Scientist: The target is Protein FAM136A-like isoform X1 from Psyllidae: MGEAANQKINNAVMKIMVDIDKQFLRKMQADMHRCSVKCCENKDATMEGVQECLEVCSAPFMRAQKYLQMEFEQYQTRLQRCVLDCNDEIKDKMGVNPKQSDMDAYTRQFESCAEKCVDKHIALLPTLFQKIKKYLSDNSSY
The starting nanobody, numbered sequentially along its chain, is: QVQLVESGGGLVQVGGSLRLSCVVSGSSFSFGTIGWYRQAPGKRREMVADIFLLGFTNYAGSVKGRFTISRDNAKKTSYLQMNNVKPEDTGVYYCRLDGLYDYWGQGTQVTVSS

In silico complex, binder last:
Amino acid sequence: MGEAANQKINNAVMKIMVDIDKQFLRKMQADMHRCSVKCCENKDATMEGVQECLEVCSAPFMRAQKYLQMEFEQYQTRLQRCVLDCNDEIKDKMGVNPKQSDMDAYTRQFESCAEKCVDKHIALLPTLFQKIKKYLSDNSSY
Amino acid sequence: QVQLVESGGGLVQVGGSLRLSCVVSGSSFSFGTIGWYRQAPGKRREMVADIFLLGFTNYAGSVKGRFTISRDNAKKTSYLQMNNVKPEDTGVYYCRLDGLYDYWGQGTQVTVSS
């Protein structure tokens, strides 16, 4: 039961990551490498000047990667808080010493609540994707 | 009942590699945080790595870049790939499932020898 929900949200997130790569990251990485080649071809630059040039070339791609890492970490944190709220709700029902005969029922209630968390967070993905696309479009240039 | 069984521990040479496995039986695996912890003799149990539902990971600074945690939801299994091991990695490695209930395995000994 929980395996299907886990697979569903992981597949949905992976699809978005693949789309971001194809639409933005791959081009940004290619641009970084083209920029870097020009840095290395500058025969008048000092060794330190080449390193500074390379750092400038890499900045847009590195900012994009850091932004994506932050957004998906925040997304996972929101999902985890939702699941923790499920924990708290079920623990309040259980009390201190729950009957062994009720443990399976509590586990099912928890899993049902956690599956709703998954569905809710899948529903947020289109909004997250639009936010990411706007950021990357606005910040894909030097 | 949920049970966690670690395996794959043993003796490994400095710089070597070892893969630990944690098999979870029971229902709560899918929504819990799976973690690996270790305890050296005379020291407190410390977090090594954990991984949640979407596969984003956290690592202790001392193992970052050398250890890799993963989870296989279909097999209800977590793996800890330990590469380039050091003497300070010696200890008992415990698997933890932090979900509705907090479950720990019995541990598996890892000993790094020169």
Where do they meet?

Colleague: On a helical surface. The binder's CDR1 lies against the target's N-terminus and the helix bearing Phe110. CDR2 sits around target Gln76 and Leu79, and CDR3 reaches Asn87, Ile90 and Met94. All structures and outcomes here are computed, not measured.

Scientist: Does L100A compromise binding relative to the starting parent?

Colleague: Yes, predicted binding suffers severely. In CDR3, Leu100 packs against target Ile90, Met94, Tyr106 and Phe110. Alanine probably cannot fill that hydrophobic patch, and no reliable pose emerges.

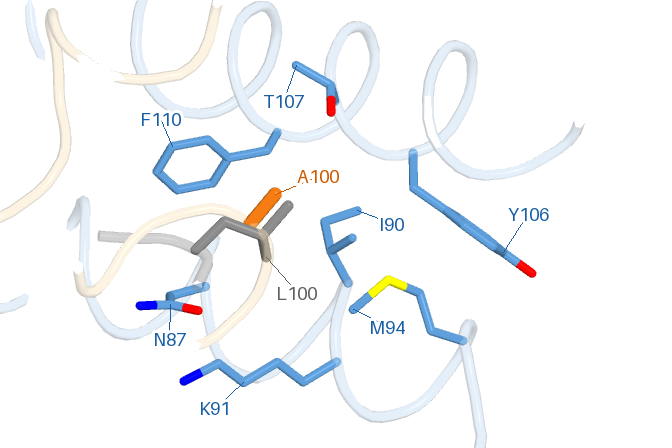
L100A, with the old side chain gray, the new one orange, and target residues including Ile90, Met94 and Phe110 blue. Each close-up shows one of several predicted models, with close polar atoms joined by dashes; the description keeps to bonds found in a majority of the models.

Scientist: Is T33S/L53T/L100I/Y101W a gain-of-affinity combination?

Colleague: No, it greatly reduces predicted affinity. In the parent, Thr33 hydrogen-bonds to target Gln80, while Leu53, Leu100 and Tyr101 supply packing. Branching near the backbone at 53 and 100 may fit poorly, but the pose is uncertain and no substitution is isolated.

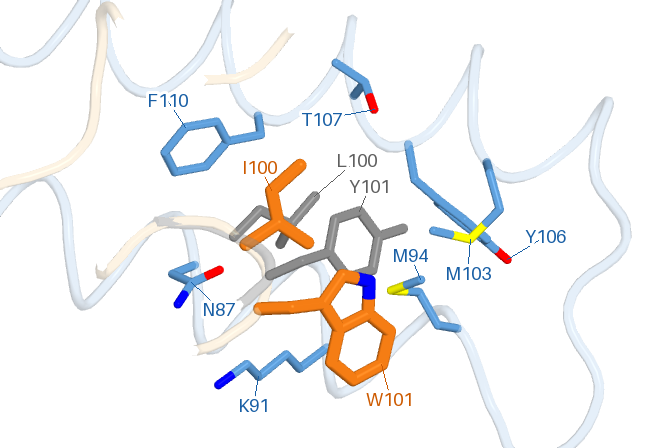
L100I and Y101W near target Met94, Met103 and Phe110.

Scientist: Does the S30P variant show enhanced affinity over the parent?

Colleague: No, predicted affinity is diminished. Ser30 in CDR1 hydrogen-bonds to the backbone of target Glu3 and, through its own backbone, to Asn6. Proline lacks both hydroxyl and amide hydrogen, which may explain why it finds no dependable pose.

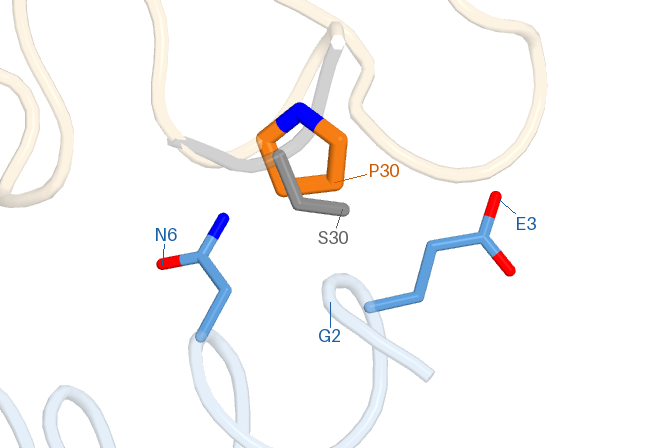
S30P beside target Gly2, Glu3 and Asn6.

Scientist: Does S27G/L53R improve complementarity at the interface?

Colleague: No, modelled binding worsens sharply. Binder Ser27 only grazes the target, whereas Leu53 in CDR2 rests against target Asn6 and Leu79. A long, charged arginine may suit that spot badly, though glycine could also loosen CDR1. The variant's contacts are unresolved.

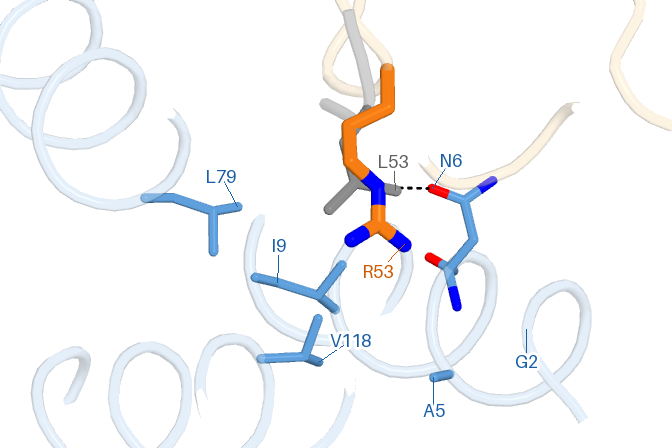
L53R among target Asn6, Ile9 and Leu79.

Scientist: How would you characterise the impact of F31P on the bound state?

Colleague: It is predicted to be strongly destabilised. The ring of Phe31 in CDR1 spans target Gly2, Phe110, Glu111, Ala114 and Glu115. Proline yields no convincing pose, plausibly because it removes that broad surface and constrains the loop.

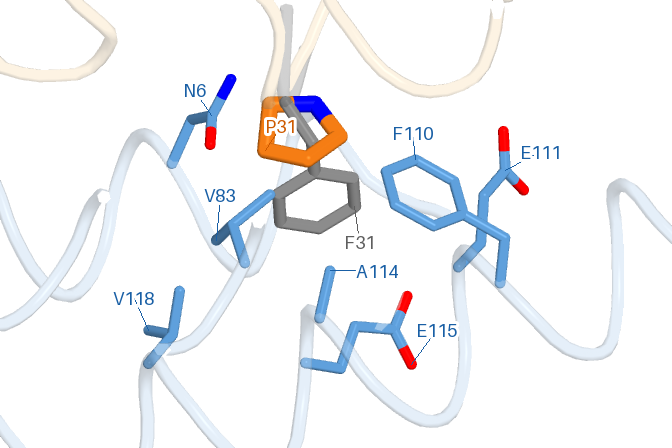
F31P laid onto the parent's pose, near target Phe110, Glu111 and Ala114.

Scientist: Evaluate the effect of S30F/F31T/D98V/Y101E on affinity.

Colleague: Computed affinity decreases steeply. The binder loses its Phe31 ring and gains a charge where Tyr101 meets target Met94 and Met103; its Asp98 has no persistent contact to lose. Without a trustworthy pose, these simultaneous changes cannot be disentangled.

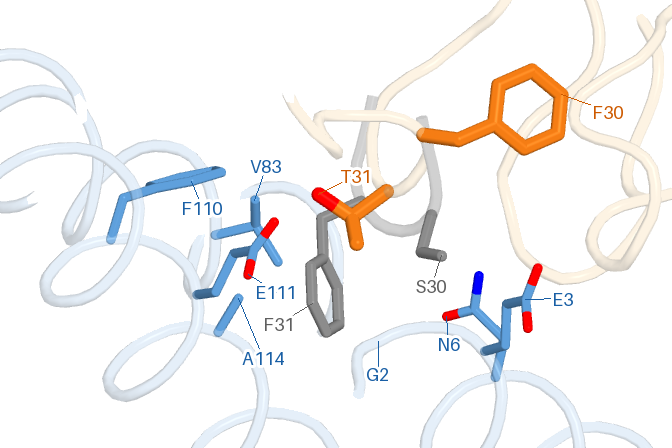
F31T and S30F laid onto the parent's pose, near target Glu3, Asn6 and Phe110.

Scientist: Does S30Y/G99I compromise binding?

Colleague: No, it's a predicted improvement and becomes the parent. Binder Tyr30 trades serine's hydrogen bonds for packing across target Gly2, Glu3 and Asn6. Ile99 in CDR3 keeps the backbone bond to target Asn87 and adds contact with Phe110. Binder Ser27 and Ser28 also gain hydrogen bonds to target Glu111. Either larger side chain could help by burying more surface.

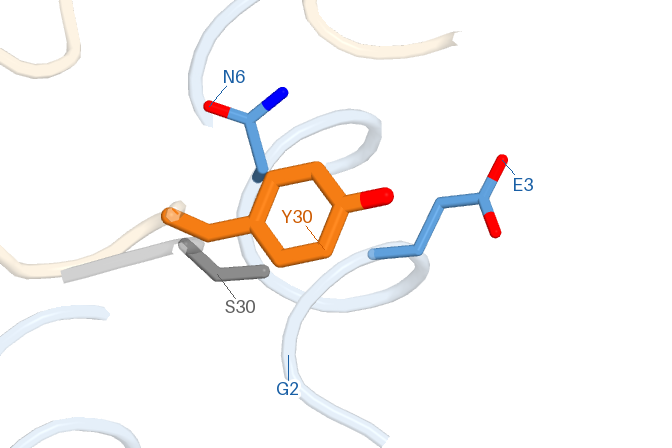
S30Y beside target Gly2, Glu3 and Asn6.

Scientist: Is F52Y/L53F/F56L/D98N a gain-of-affinity combination?

Colleague: No, it reduces predicted affinity. In CDR2, position 52 loses target Gln76 and Leu79, 53 loses its backbone bond to Asn10, and 56 loses Phe72 and Glu73. Binder position 98 stays marginal. The reshaped CDR2 may simply sit less snugly.

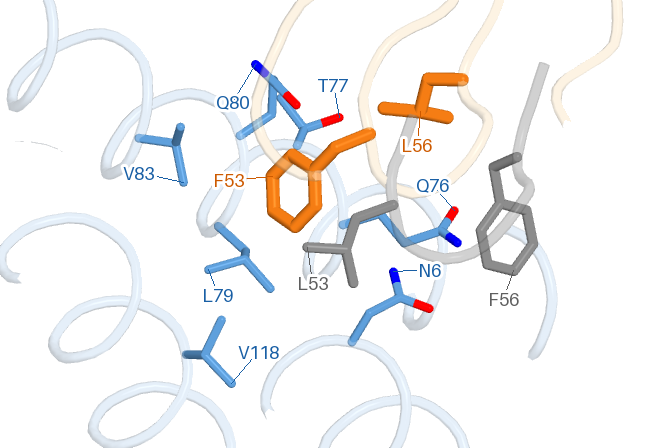
L53F and F56L near target Gln76, Leu79 and Val83.

Scientist: Does S27T/L54Q/F56M/L100M show enhanced affinity over the parent?

Colleague: No, expected affinity is diminished. Binder Leu54 nestles against target residues including Ile9, Val13 and Tyr75, while polar glutamine hardly engages. Position 27 loses its bond to target Glu111, and 56 shifts toward Thr77 and Gln80. Binder Met100 retains leucine's packing, suggesting the trouble lies elsewhere.

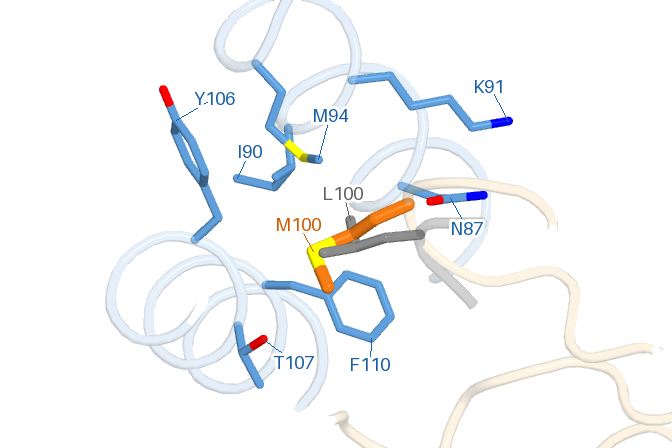
L100M among target Ile90, Met94, Tyr106 and Phe110.

Scientist: Does L54I improve complementarity?

Colleague: No, modelled binding worsens. Isoleucine keeps target Ile9, Tyr75 and Gln76 but loses Asn10 and Val13, and the backbone bonds from binder positions 54 and 55 to Gln76 disappear. With size and hydrophobicity so similar, shape is the likely cause.

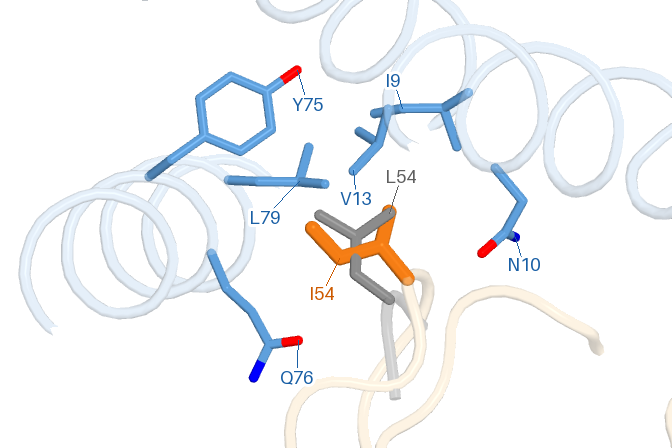
L54I among target Ile9, Val13, Tyr75 and Gln76.

Scientist: How does F52S/L53F/F56L/Y101V affect the bound state?

Colleague: The predicted complex is destabilised. Binder Ser52 gains a hydrogen bond to target Gln80 as Thr33 loses its own. Binder positions 53 and 56 give up backbone bonds to target Asn10 and Gln76, and 101 loses Met94. Together, the losses apparently outweigh the gains.

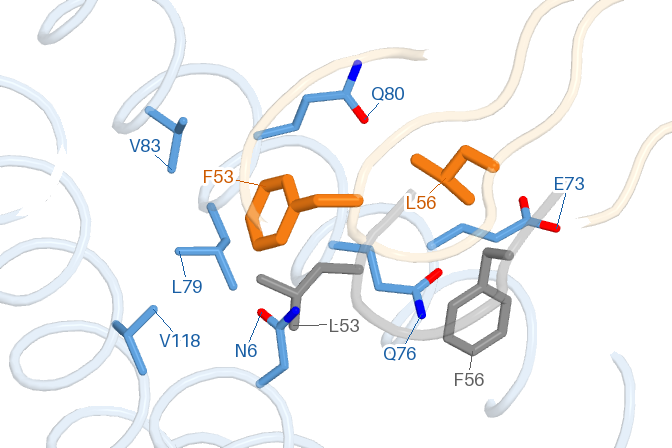
L53F and F56L beside target Gln76, Leu79 and Gln80.

Scientist: Evaluate the effect of Y30L on affinity.

Colleague: Predicted affinity decreases sharply. Binder Tyr30 covers target Gly2, Glu3 and Asn6, whereas the leucine variant has no settled placement. This polar patch may prefer tyrosine or serine to a purely hydrophobic group, though the contacts don't establish that.

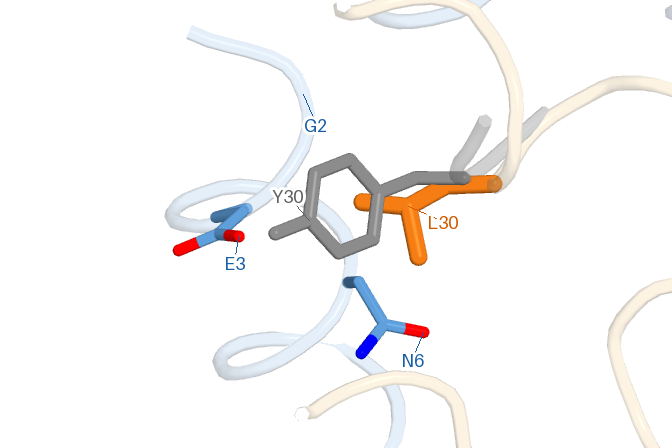
Y30L beside target Gly2, Glu3 and Asn6.

Scientist: Does Y30L/L100M compromise binding relative to the parent?

Colleague: Yes, heavily, according to the prediction. Neither the packing at the target's N-terminus nor that around its Ile90 can be placed reliably. Y30L alone is already very damaging, so this trial shows only that methionine doesn't rescue it.

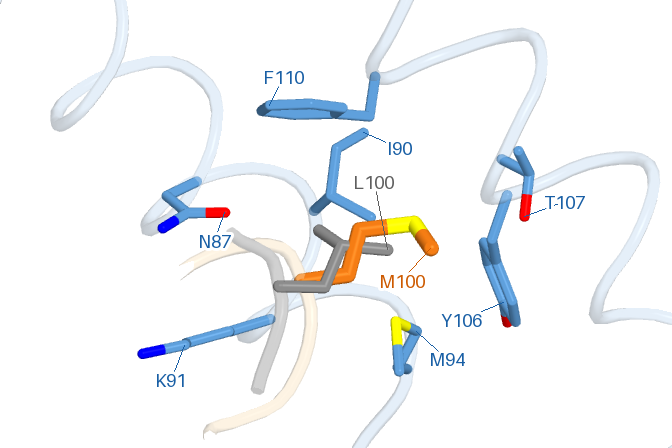
L100M near target Asn87, Ile90 and Phe110.

Scientist: Is Y30H/F31A/L53V/L100F a gain-of-affinity combination?

Colleague: No, computed affinity falls greatly. Packing residues change in every binder loop, and no credible pose remains. Alanine and valine may leave gaps, while phenylalanine may crowd the patch around target Ile90.

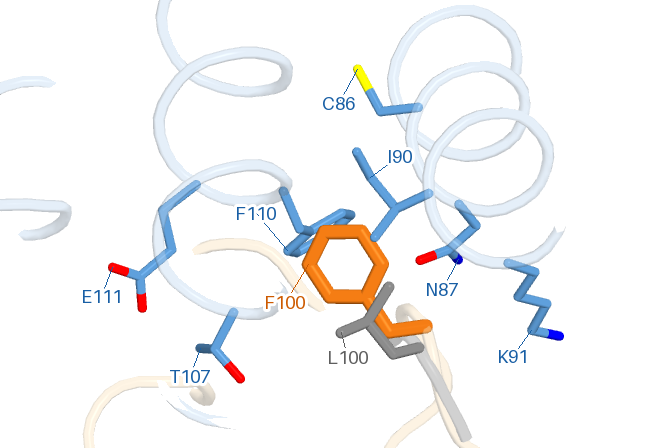
L100F laid onto the parent's pose, near target Asn87, Ile90 and Phe110.

Scientist: Does T33I/F52L/F56K/Y101G show enhanced affinity?

Colleague: Yes, predicted affinity is enhanced, and this becomes the parent. Binder Ile33 exchanges a hydrogen bond to target Gln80 for packing against Gln80 and Leu84. Binder Leu52 touches only Gln80, which now bonds to the backbones of binder Phe31 and Leu53. Binder Lys56 retains contact with target Glu73 and Gln76, and its charge may suit the glutamate. Meanwhile, position 101 abandons the target's methionines, and binder Leu54 loses some contacts. A closer fit around Gln80 may compensate, but no single substitution can take credit.

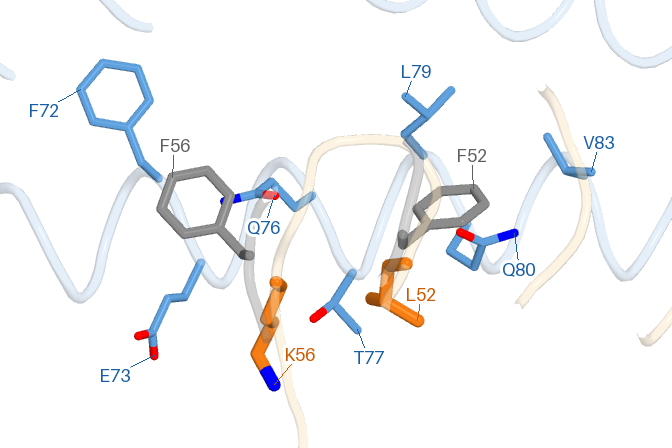
F56K and F52L near target Glu73, Gln76 and Gln80.

Scientist: Does G32A improve complementarity?

Colleague: Yes, modelled binding improves, and the substitution is kept. Like glycine, this CDR1 alanine merely brushes target Gln80, so direct contact doesn't explain the gain. Elsewhere, binder Asp98 gains a backbone bond to target Asn87 and a salt bridge with Lys91, and binder Leu100 reaches target Thr107. Alanine may stiffen CDR1 and help position CDR3.

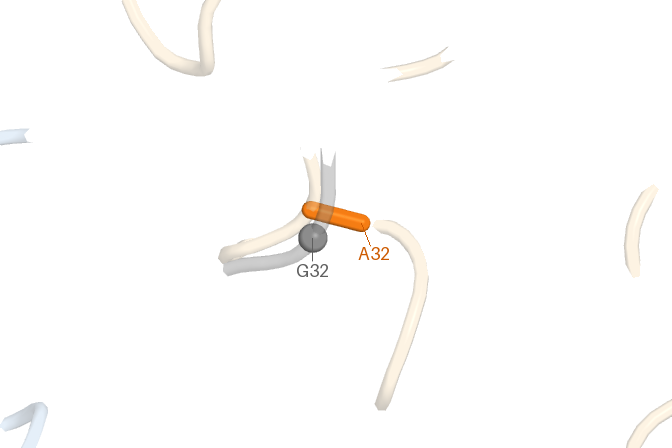
G32A, with no target residue close enough to be drawn.

Scientist: Which design is best overall?

Colleague: The one carrying S30Y/G32A/T33I/F52L/F56K/G99I/Y101G, which has a confidently modelled interface and is predicted to bind far better than the start: QVQLVESGGGLVQVGGSLRLSCVVSGSSFYFAIIGWYRQAPGKRREMVADILLLGKTNYAGSVKGRFTISRDNAKKTSYLQMNNVKPEDTGVYYCRLDILGDYWGQGTQVTVSS

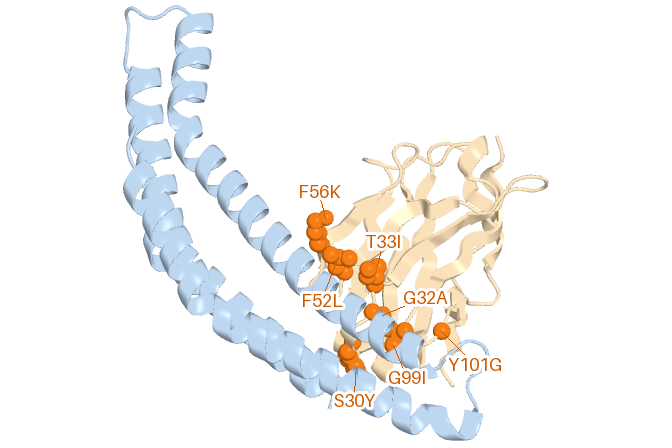
The whole final complex, with the target pale blue, the binder pale orange and side chains that differ from the start as orange spheres.

Scientist: What does this target want from a binder?

Colleague: The predictions favor well-shaped hydrophobic anchors: Phe31 against target Phe110 and Ala114, Leu54 against Ile9 and Tyr75, and Leu100 among Ile90, Met94 and Tyr106. They also favor tyrosine at binder position 30 and alanine at 32. Binder Ile33, Leu52, Leu53, Lys56 and Ile99 add packing, though evidence for them comes only from combined substitutions. Around these, the binder's backbone bonds to target Gln76, Gln80 and Asn87, and its Asp98 pairs with target Lys91.

Aromatic rings appear dispensable at binder positions 52, 56 and 101, at least in the final combination. The predictions argue against proline at 30 or 31, leucine at 30, shrinking 100 to alanine, and even the seemingly conservative isoleucine at 54.